# Fitting an antibody to a tautomerase-like domain

A tyrosine sits beside an arginine on one helix of the target, offering an aromatic ring and a hydroxyl next to a positive charge. The target is a tautomerase cis-CaaD-like domain-containing protein from Pleosporales, possibly just one domain of it, and the binder is an antibody Fv. All structures and binding effects here are computed, not measured.

Target sequence: MVFNVLEPALTRYISLREDLEGFLRDKYGQDHPNFDFEVEHDCDRWTFEAPEKVNDKDILRLIDELQAKGQPGQVAGY

Starting design: VH: QVQLVESGPGRVKPSQTLSLTCTVSGDSISDELAIWNWIRQPAGKELEWIGRIFSDGLARYNPSLKSRVTISVDRSKNEFSLTLNSVTAADTAVYFCGRKYLTTDIDYWGQGTLVTVSS VL: AIQMTQSPSTLSASVGDRVTITCRASQDVNGFVAWYQQKPGKAPKLLIYDASSLQSGVPTRFSGSGSGTEFTLTISSLQPDDFASYYCQQTYQLPTFGRGTKVEIK

A model of the two together, with the target as the first chain:
Amino acid sequence: MVFNVLEPALTRYISLREDLEGFLRDKYGQDHPNFDFEVEHDCDRWTFEAPEKVNDKDILRLIDELQAKGQPGQVAGY
Amino acid sequence: QVQLVESGPGRVKPSQTLSLTCTVSGDSISDELAIWNWIRQPAGKELEWIGRIFSDGLARYNPSLKSRVTISVDRSKNEFSLTLNSVTAADTAVYFCGRKYLTTDIDYWGQGTLVTVSS
Amino acid sequence: AIQMTQSPSTLSASVGDRVTITCRASQDVNGFVAWYQQKPGKAPKLLIYDASSLQSGVPTRFSGSGSGTEFTLTISSLQPDDFASYYCQQTYQLPTFGRGTKVEIK
């Protein structure tokens, strides 16, 4: 288990605990079905436990998805 | 340092396809923390965001253009491209490419290239 | 889409003037507002991101403020190099720009 801290520059783009928890569950839940991520918001930072250090690129992908949610008809272009 | 340069034809006939390439130097297109953008500006009008792409090919498009636009990345050439189908005179604009790094906004812009849609 | 309403459209000012440009979002954008400067025939230049963060290399006479739906760009003492067009942008959702403010010599 690795302790993760998102810096304020990334944290401010993720407003809801549920969005970060959902991301972690989607990423790690299959291999760790009962894992407690212990998501907390402290001093303008998200903190959580995960099987590894979560890469900033994956956080940016989450932020991109959250921003697109507000646009009707927008679909991720894989 | 980081430089972006747009290239492509300056003139496109109505109903044809507009194709542009942005060549990146001083940075790698494969940088996983960078987001590569296309923006346009018709003469005397506001800037319009066209779309953006990550190095792995994940793209987002302006809903008003989504049916006609494709953005792609070529990691081997350190380039990304714009394709806009079925152009009309309303697509005449200066086209810019731009880099967004991490959560900052677009910090490096190309000089822009004018594309005129006319017969 | 989130509309950014920018005012004034044109502003006449003299060197040394304090200039204030406003931008109103059609909904709360959580402070995700950028400001760009653009000179004729040139690409935009990023001045301010996250409503109030000064981009590296931008003179300190530029400042940004605001929250919720109301945002301002201020030039504390206008310089000759500052006669340009200025654009706000929201990035809370997919990006949209204001229509711009042209700052002209009086």
């Amino acid at each position: 288990m690795v302790f993760n801290v998102l810096e304020p520059a990334l944290t401010r783009y993720i407003s809801l605990r549920e969005d970060l928890e959902g991301f972690l569950r989607d990423k790690y839940g299959q291999d760790h079905p009962n894992f407690d991520f212990e998501v907390e918001h402290d001093c303008d930072r998200w903190t959580f436990e995960a099987p590894e250090k979560v890469n900033d690129k994956d956080i940016l992908r989450l932020i991109d998805e959250l921003q697109a949610k507000g646009q009707p008809g927008q679909v991720a272009g894989y | 340092q980081v430089q972006l340069v747009e290239s492509g034809p300056g003139r496109v006939k109505p109903s044809q396809t507009l194709s542009l390439t942005c060549t990146v130097s001083g940075d790698s297109i494969s940088d996983e923390l960078a987001i590569w953008n296309w923006i346009r500006q018709p003469a005397g009008k506001e800037l319009e965001w066209i779309g953006r792409i990550f190095s792995d090919g994940l793209a987002r498009y302006n809903p008003s253009l989504k049916s006609r636009v494709t953005i792609s990345v070529d990691r081997s050439k350190n380039e990304f491209s714009l394709t806009l189908n079925s152009v009309t005179a309303a697509d005449t604009a200066v086209y810019f490419c731009g880099r967004k790094y991490l959560t900052t906004d677009i910090d490096y812009w190309g000089q822009g290239t004018l594309v005129t849609v006319s017969s | 889409a989130i509309q950014m309403t920018q005012s004034p459209s044109t502003l006449s000012a003299s060197v040394g003037d304090r200039v204030t440009i406003t931008c109103r979002a059609s909904q709360d954008v959580n402070g995700f507002v950028a400001w760009y400067q653009q000179k004729p025939g040139k690409a935009p230049k990023l001045l301010i991101y996250d409503a109030s963060s000064l981009q590296s290399g931008v003179p300190t006479r530029f400042s940004g403020s605001g929250s919720g739906t109301e945002f301002t760009l201020t030039i504390s003492s206008l310089q000759p190099d500052d006669f340009a067009s200025y654009y706000c942008q929201q990035t809370y959702q997919l990006p949209t720009f204001g229509r711009g403010t042209k700052v002209e010599i009086k």

Heavy- and light-chain residues carry the prefixes H: and L:, target residues carry none, and numbering runs sequentially along each chain.

In the starting model, L:F32 lies against that pair, R12 and Y13, while L:D50 pairs with the arginine's charge and hydrogen-bonds to the tyrosine. On another helix, H:L33 and H:F54 cover L60 amid salt bridges from H:E32 to K57, H:D56 to R61, and H:R52 and H:R60 to D64. CDR-L3 meets the end of this helix, at Q67 and A68, and the loop beyond. Each candidate is made from the running best and compared with it.

## The long helix and the loop beyond it

Candidate 1 combines H:F54->D, L:Q93->Y and L:L94->Y, and computed binding goes down. The aspartate forms a salt bridge with R61 but gives up the phenyl ring's contacts with L60 and D64. Both tyrosines reach Q71, and L:Y94 adds a backbone hydrogen bond there. These gains may be too little to repay uncovering the hydrophobic L60.

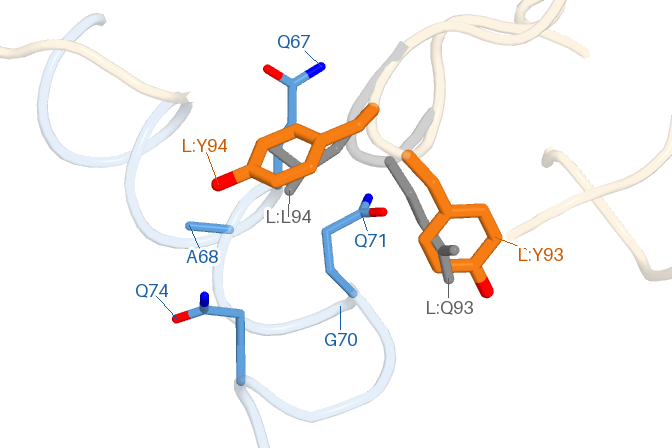
L:L94->Y and L:Q93->Y near Q67, A68, G70 and Q71, with old side chains gray, new ones orange and target residues blue. Dashes in these pictures mark polar contacts in a single prediction; the discussion ignores those that don't recur across predictions.

With H:L33->M, H:A59->S and L:Y92->V, candidate 2 lowers computed binding. Leucine at H:33 spans D56, K57 and L60, whereas methionine keeps only D56. The serine loses a faint contact with G77, and the valine finds P72. Again, reduced cover of L60 is a plausible cost.

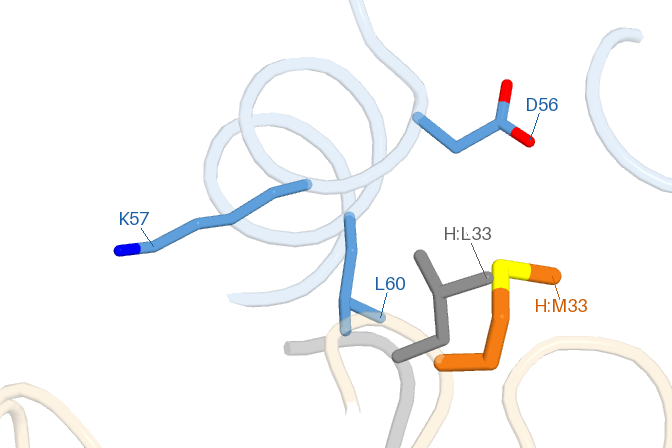
H:L33->M beside D56, K57 and L60.

Candidate 3 pairs L:G31->S with L:L94->I, and computed binding drops. The original glycine only grazes R12, while the leucine rests on A68 and Q71. The variant cannot be placed reliably, so no new contacts explain the decline.

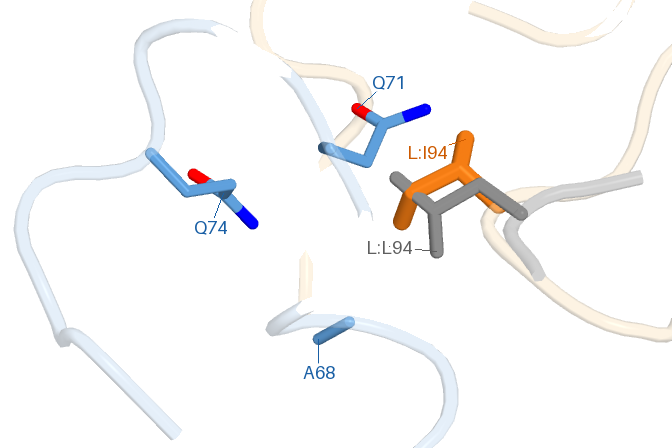
L:L94->I near A68, Q71 and Q74.

L:T91->I, L:Y92->W and L:L94->G send computed binding sharply down in candidate 4. Its placement is uncertain too. Glycine removes the side chain that meets A68 and Q71, and the bulkier residues might disturb the loop that holds the L:91 backbone against Q67.

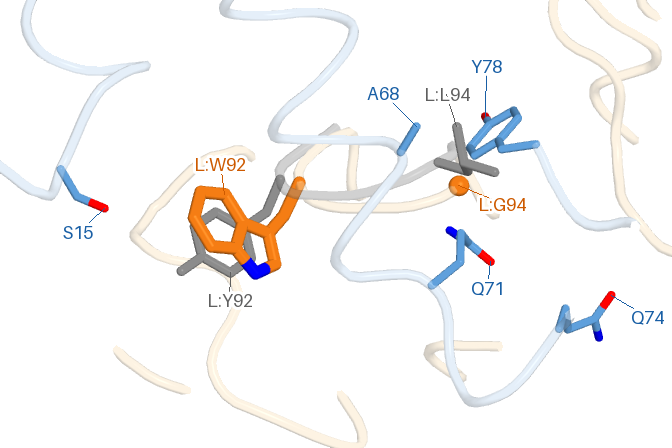
L:L94->G and L:Y92->W with S15, A68, Q71, Q74 and Y78.

Candidate 5 carries H:F54->Y, L:D50->N and L:Y92->N; computed binding falls steeply. No dependable complex emerges. Asparagine at L:50 lacks the charge that pairs with R12, and tyrosine adds a hydroxyl to the ring on L60, R61 and D64. Either could contribute, as could the change at L:92.

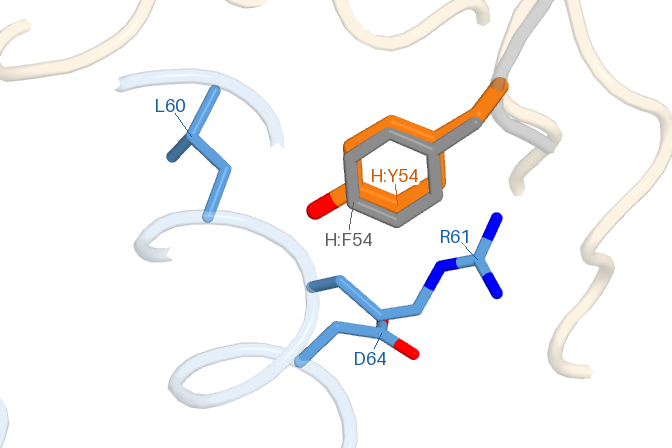
H:F54->Y beside L60, R61 and D64.

## CDR-H3 and its neighbors

For candidate 6, with H:L33->F, H:L102->G and L:Y92->R, computed binding goes down. Phenylalanine retains D56 and L60 but loses K57. The other positions stay marginal, near L60 and Q67 respectively. The ring may fit less well than leucine, or the glycine may loosen CDR-H3.

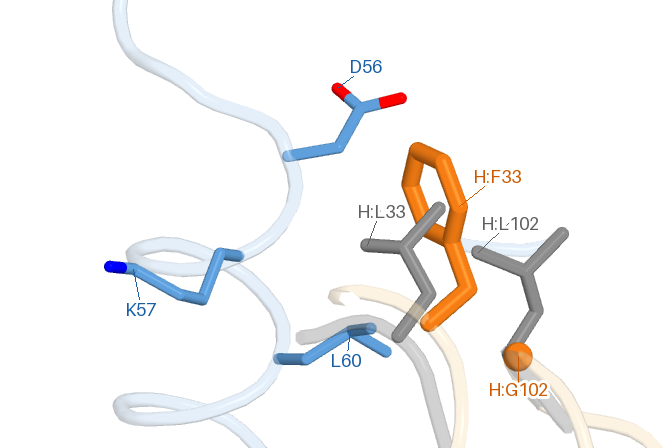
H:L33->F and H:L102->G near D56, K57 and L60.

Computed binding declines when candidate 7 introduces H:L33->I, H:T103->I and L:N30->Q. H:I33 holds only L60. H:I103 loses threonine's close contact and backbone hydrogen bond with Y13, and L:Q30 loses the backbone bond to R12. The bond from L:D50 to Y13 also disappears, suggesting a general loosening around R12 and Y13.

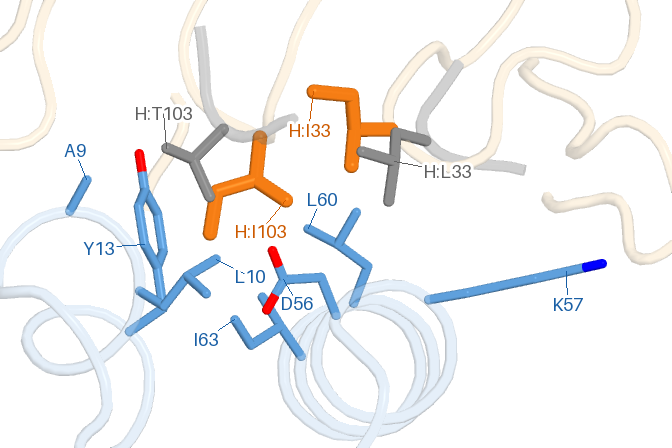
H:T103->I and H:L33->I with A9, Y13, D56, K57 and L60.

Candidate 8 brings H:T103->V, L:T91->D and L:Q93->R, and computed binding goes up. Valine has threonine's shape with a methyl in place of the hydroxyl; it preserves both interactions with Y13 and adds contact with A9, which suits a small nonpolar surface. L:D91 keeps the backbone bond to Q67. L:R93 leaves G70 to lie along Q67 and hydrogen-bond to the L66 backbone. The credit cannot be divided, and all three substitutions enter the running best.

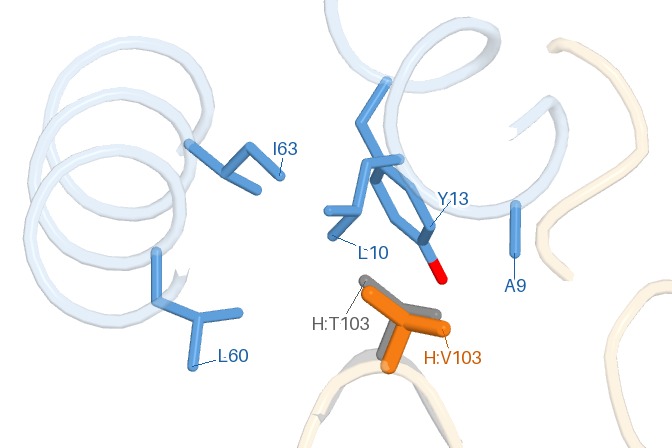
H:T103->V among A9, L10, Y13, L60 and I63.

## The two flanks: R61 and Q67

Candidate 9, H:L58->H with L:V33->L, leaves computed binding about level. Histidine stays against R61 and adds a hydrogen bond to it, but abandons leucine's contacts with A76 and Y78. L:33 makes no lasting target contact in either form. Elsewhere, H:L33 slips off L60 and L:R93 loses its bond to L66. Gains and losses appear to cancel, and neither substitution is kept.

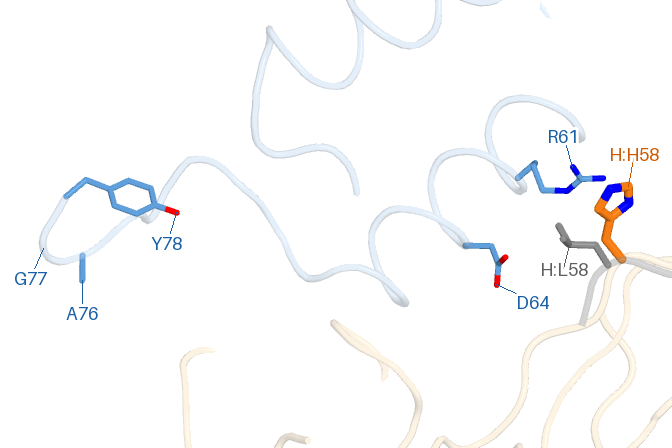
H:L58->H near R61, D64, A76 and Y78.

A large fall in computed binding follows H:D56->W, H:L58->T and L:G31->Q in candidate 10. The model finds no trustworthy arrangement. Tryptophan cannot reproduce the salt bridge to R61, and threonine shortens a side chain that also rests on that arginine, so weaker support for R61 is one possible cause.

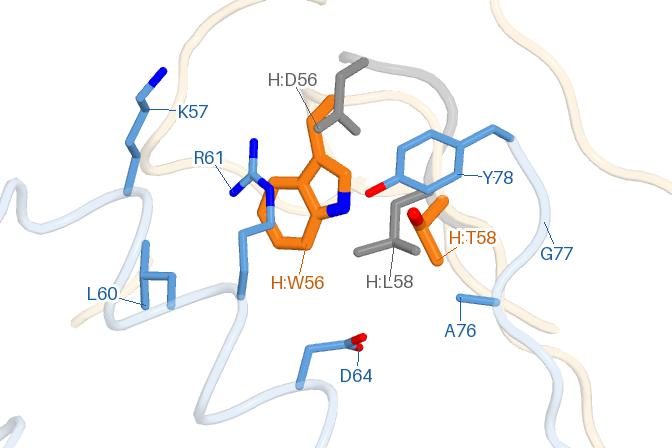
H:D56->W and H:L58->T laid onto the earlier design's pose, near R61, D64, A76 and Y78.

Candidate 11 makes L:G31->P, L:Y92->H and L:L94->Q, and computed binding goes far down. In the running best, L:L94 touches A68, Q71 and Q74 and shares a backbone hydrogen bond with Q67. A polar glutamine may suit that spot poorly, and proline restricts a backbone that glycine leaves free. With the variant's position unresolved, both ideas remain conjecture.

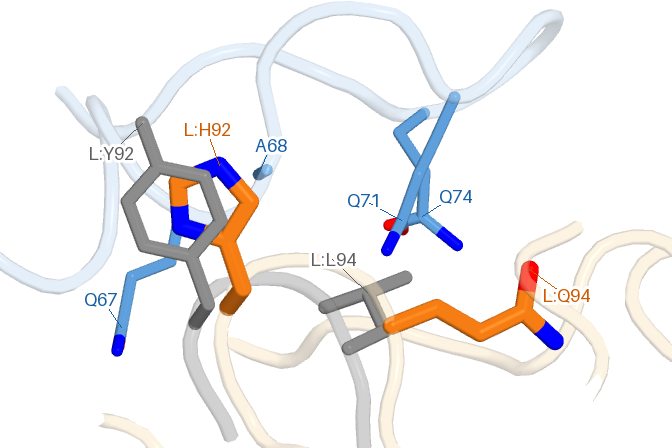
L:L94->Q and L:Y92->H beside Q67, A68, Q71 and Q74.

## Around L60 and D64

In candidate 12, H:L33->V and H:V103->A reduce computed binding. Valine now only skims D56 and L60, while alanine loses Y13 and scarcely reaches A9. H:L102 picks up L10, but both shortened side chains seem to leave space unfilled. Since isoleucine also meets Y13 poorly, H:103 probably prefers an intermediate size.

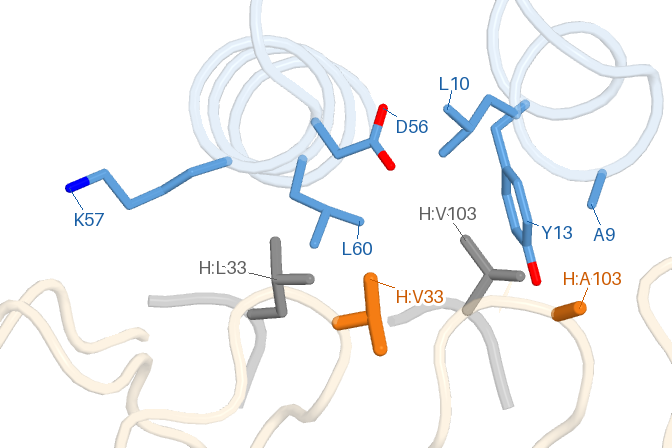
H:L33->V and H:V103->A with A9, Y13, D56 and L60.

Candidate 13 has H:L33->P, H:F54->L and L:D50->E, and its computed binding is lower. Both heavy-chain positions lose L60. Glutamate retains aspartate's charge but loses the R12 salt bridge and the Y13 hydrogen bond, so reach appears to matter as well as charge. H:V103 also loses its backbone bond to Y13, and new contacts with D56, K57 and D64 evidently do not compensate.

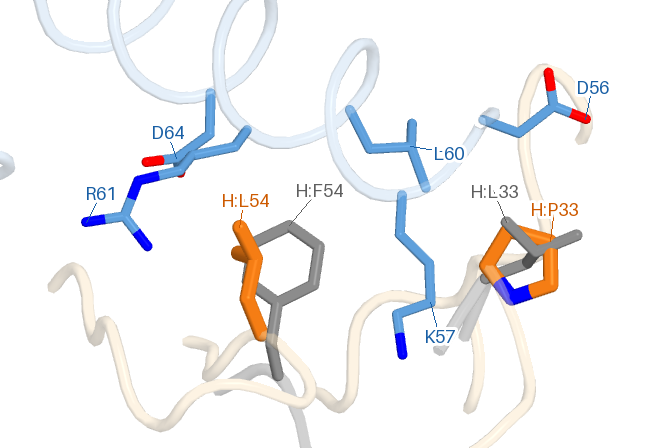
H:F54->L and H:L33->P along D56, K57, L60, R61 and D64.

With H:F54->Q, H:A59->D and H:R60->W, computed binding plunges for candidate 14. The running best uses H:R60 for salt bridges to D64 and E65, and H:A59 for a backbone bond to G77. The variant has no reliable binding geometry, but it removes a positive charge and adds a negative one near acidic residues, while taking the ring away from L60.

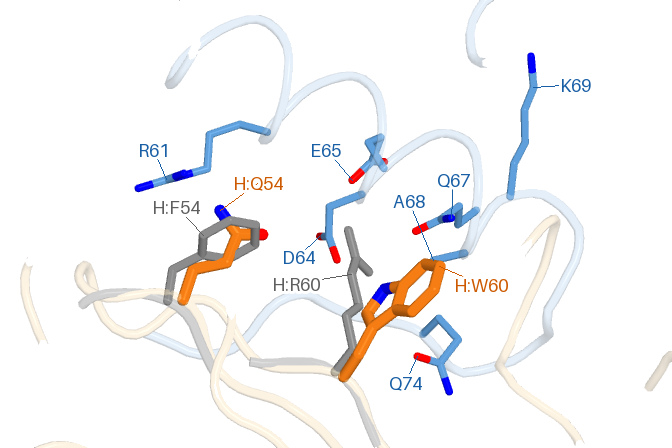
H:R60->W and H:F54->Q laid onto the earlier design's pose, near R61, D64, E65 and A68.

Candidate 15 combines H:G57->M, H:L102->F and L:Y92->G, with essentially no change in computed binding. Phenylalanine extends leucine's contact with L60 to L10 and D56. Methionine loses glycine's faint contacts with G77 and Y78, L:92 stays marginal at Q67, and L:R93 loses its bond to L66. More contact at H:102 brings no net benefit in this combination, so the running best stands.

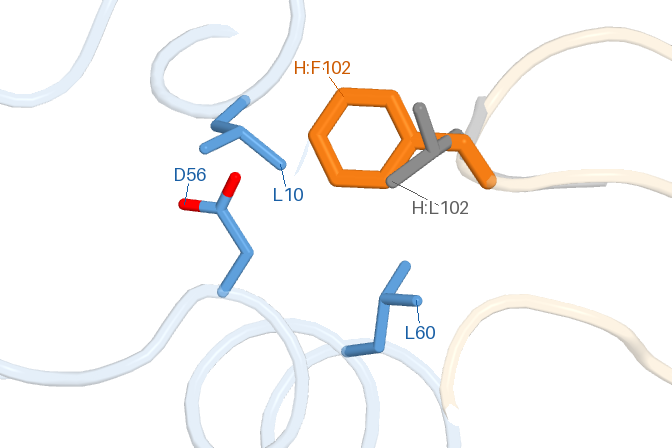
H:L102->F beside L10, D56 and L60.

## The edges of CDR-H2 and the light chain

H:L58->V, H:Y61->N and L:F32->M raise computed binding in candidate 16. Valine keeps R61 but releases A76 and Y78, and asparagine loses tyrosine's backbone bond to Q74. Methionine preserves the contacts with R12 and Y13. The gains lie elsewhere: L:D91 hydrogen-bonds to Y13, H:R60 lies closer along D64, and L:L94 meets Q67, although L:R93 loses its L66 bond. The antibody may be settling onto the helices at the expense of the target's tail. All three substitutions are carried forward.

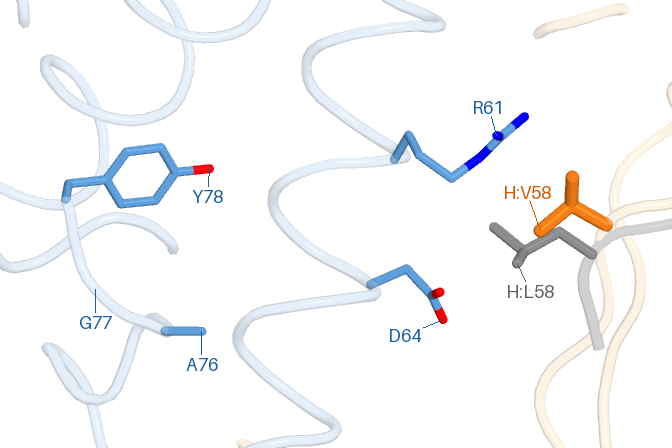
H:L58->V near R61, D64, A76 and Y78.

Candidate 17 makes H:V58->H and L:R93->S, and computed binding goes up. Histidine remains against R61 and adds a hydrogen bond to D64. Serine only brushes Q67 and G70, giving up arginine's closer contact with Q67. H:L102 gains L10 and L60, while H:F54 loses R61. Histidine at H:58 gives no net gain in candidate 9, where it bonds to R61, so any benefit probably depends on its surroundings or on the accompanying serine. Both substitutions are kept.

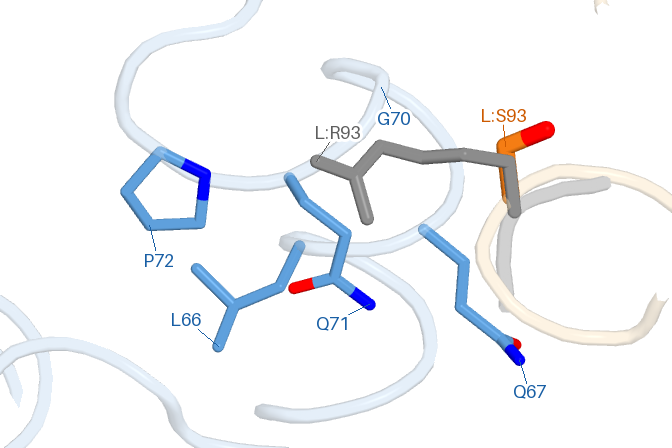
L:R93->S beside L66, Q67, G70 and Q71.

## The assembled interface

Candidate 17 is the overall best, with a confidently modelled interface and predicted binding far above the start. It differs from the starting design by H:L58->H, H:Y61->N, H:T103->V, L:F32->M, L:T91->D and L:Q93->S.

Final design: VH: QVQLVESGPGRVKPSQTLSLTCTVSGDSISDELAIWNWIRQPAGKELEWIGRIFSDGHARNNPSLKSRVTISVDRSKNEFSLTLNSVTAADTAVYFCGRKYLVTDIDYWGQGTLVTVSS VL: AIQMTQSPSTLSASVGDRVTITCRASQDVNGMVAWYQQKPGKAPKLLIYDASSLQSGVPTRFSGSGSGTEFTLTISSLQPDDFASYYCQQDYSLPTFGRGTKVEIK

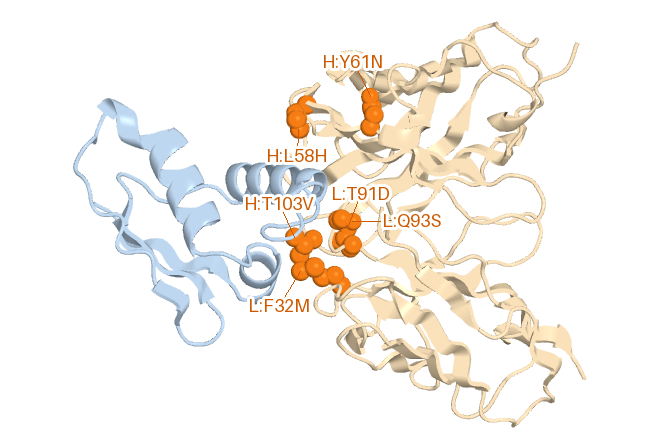
The whole final complex, with the target pale blue, the binder pale orange and side chains that differ from the start as orange spheres.

The predictions favor nonpolar cover on the helices, bordered by matched charges, though substitutions made in groups leave each preference an inference. L60 is best served by leucine at H:33 and phenylalanine at H:54, with H:L102 bridging to L10. A9 and Y13 suit a compact valine at H:103. Around R12 and Y13, the favored set is methionine at L:32, asparagine at L:30 and short aspartates at L:50 and L:91, the latter also bonding to Q67.

K57 and R61 call for the acidic H:E32 and H:D56, while D64 takes H:R52, H:R60 and a hydrogen bond from H:H58. Leucine at L:94 covers Q67 and A68. Contacts with A76 and Y78 appear dispensable, as does a long side chain at L:93.

The predictions argue against uncovering L60, resizing H:103, or removing the charges that face R12, R61 and D64. Replacing L:G31 or L:L94 also warrants caution, since computed binding goes down in every candidate that does so.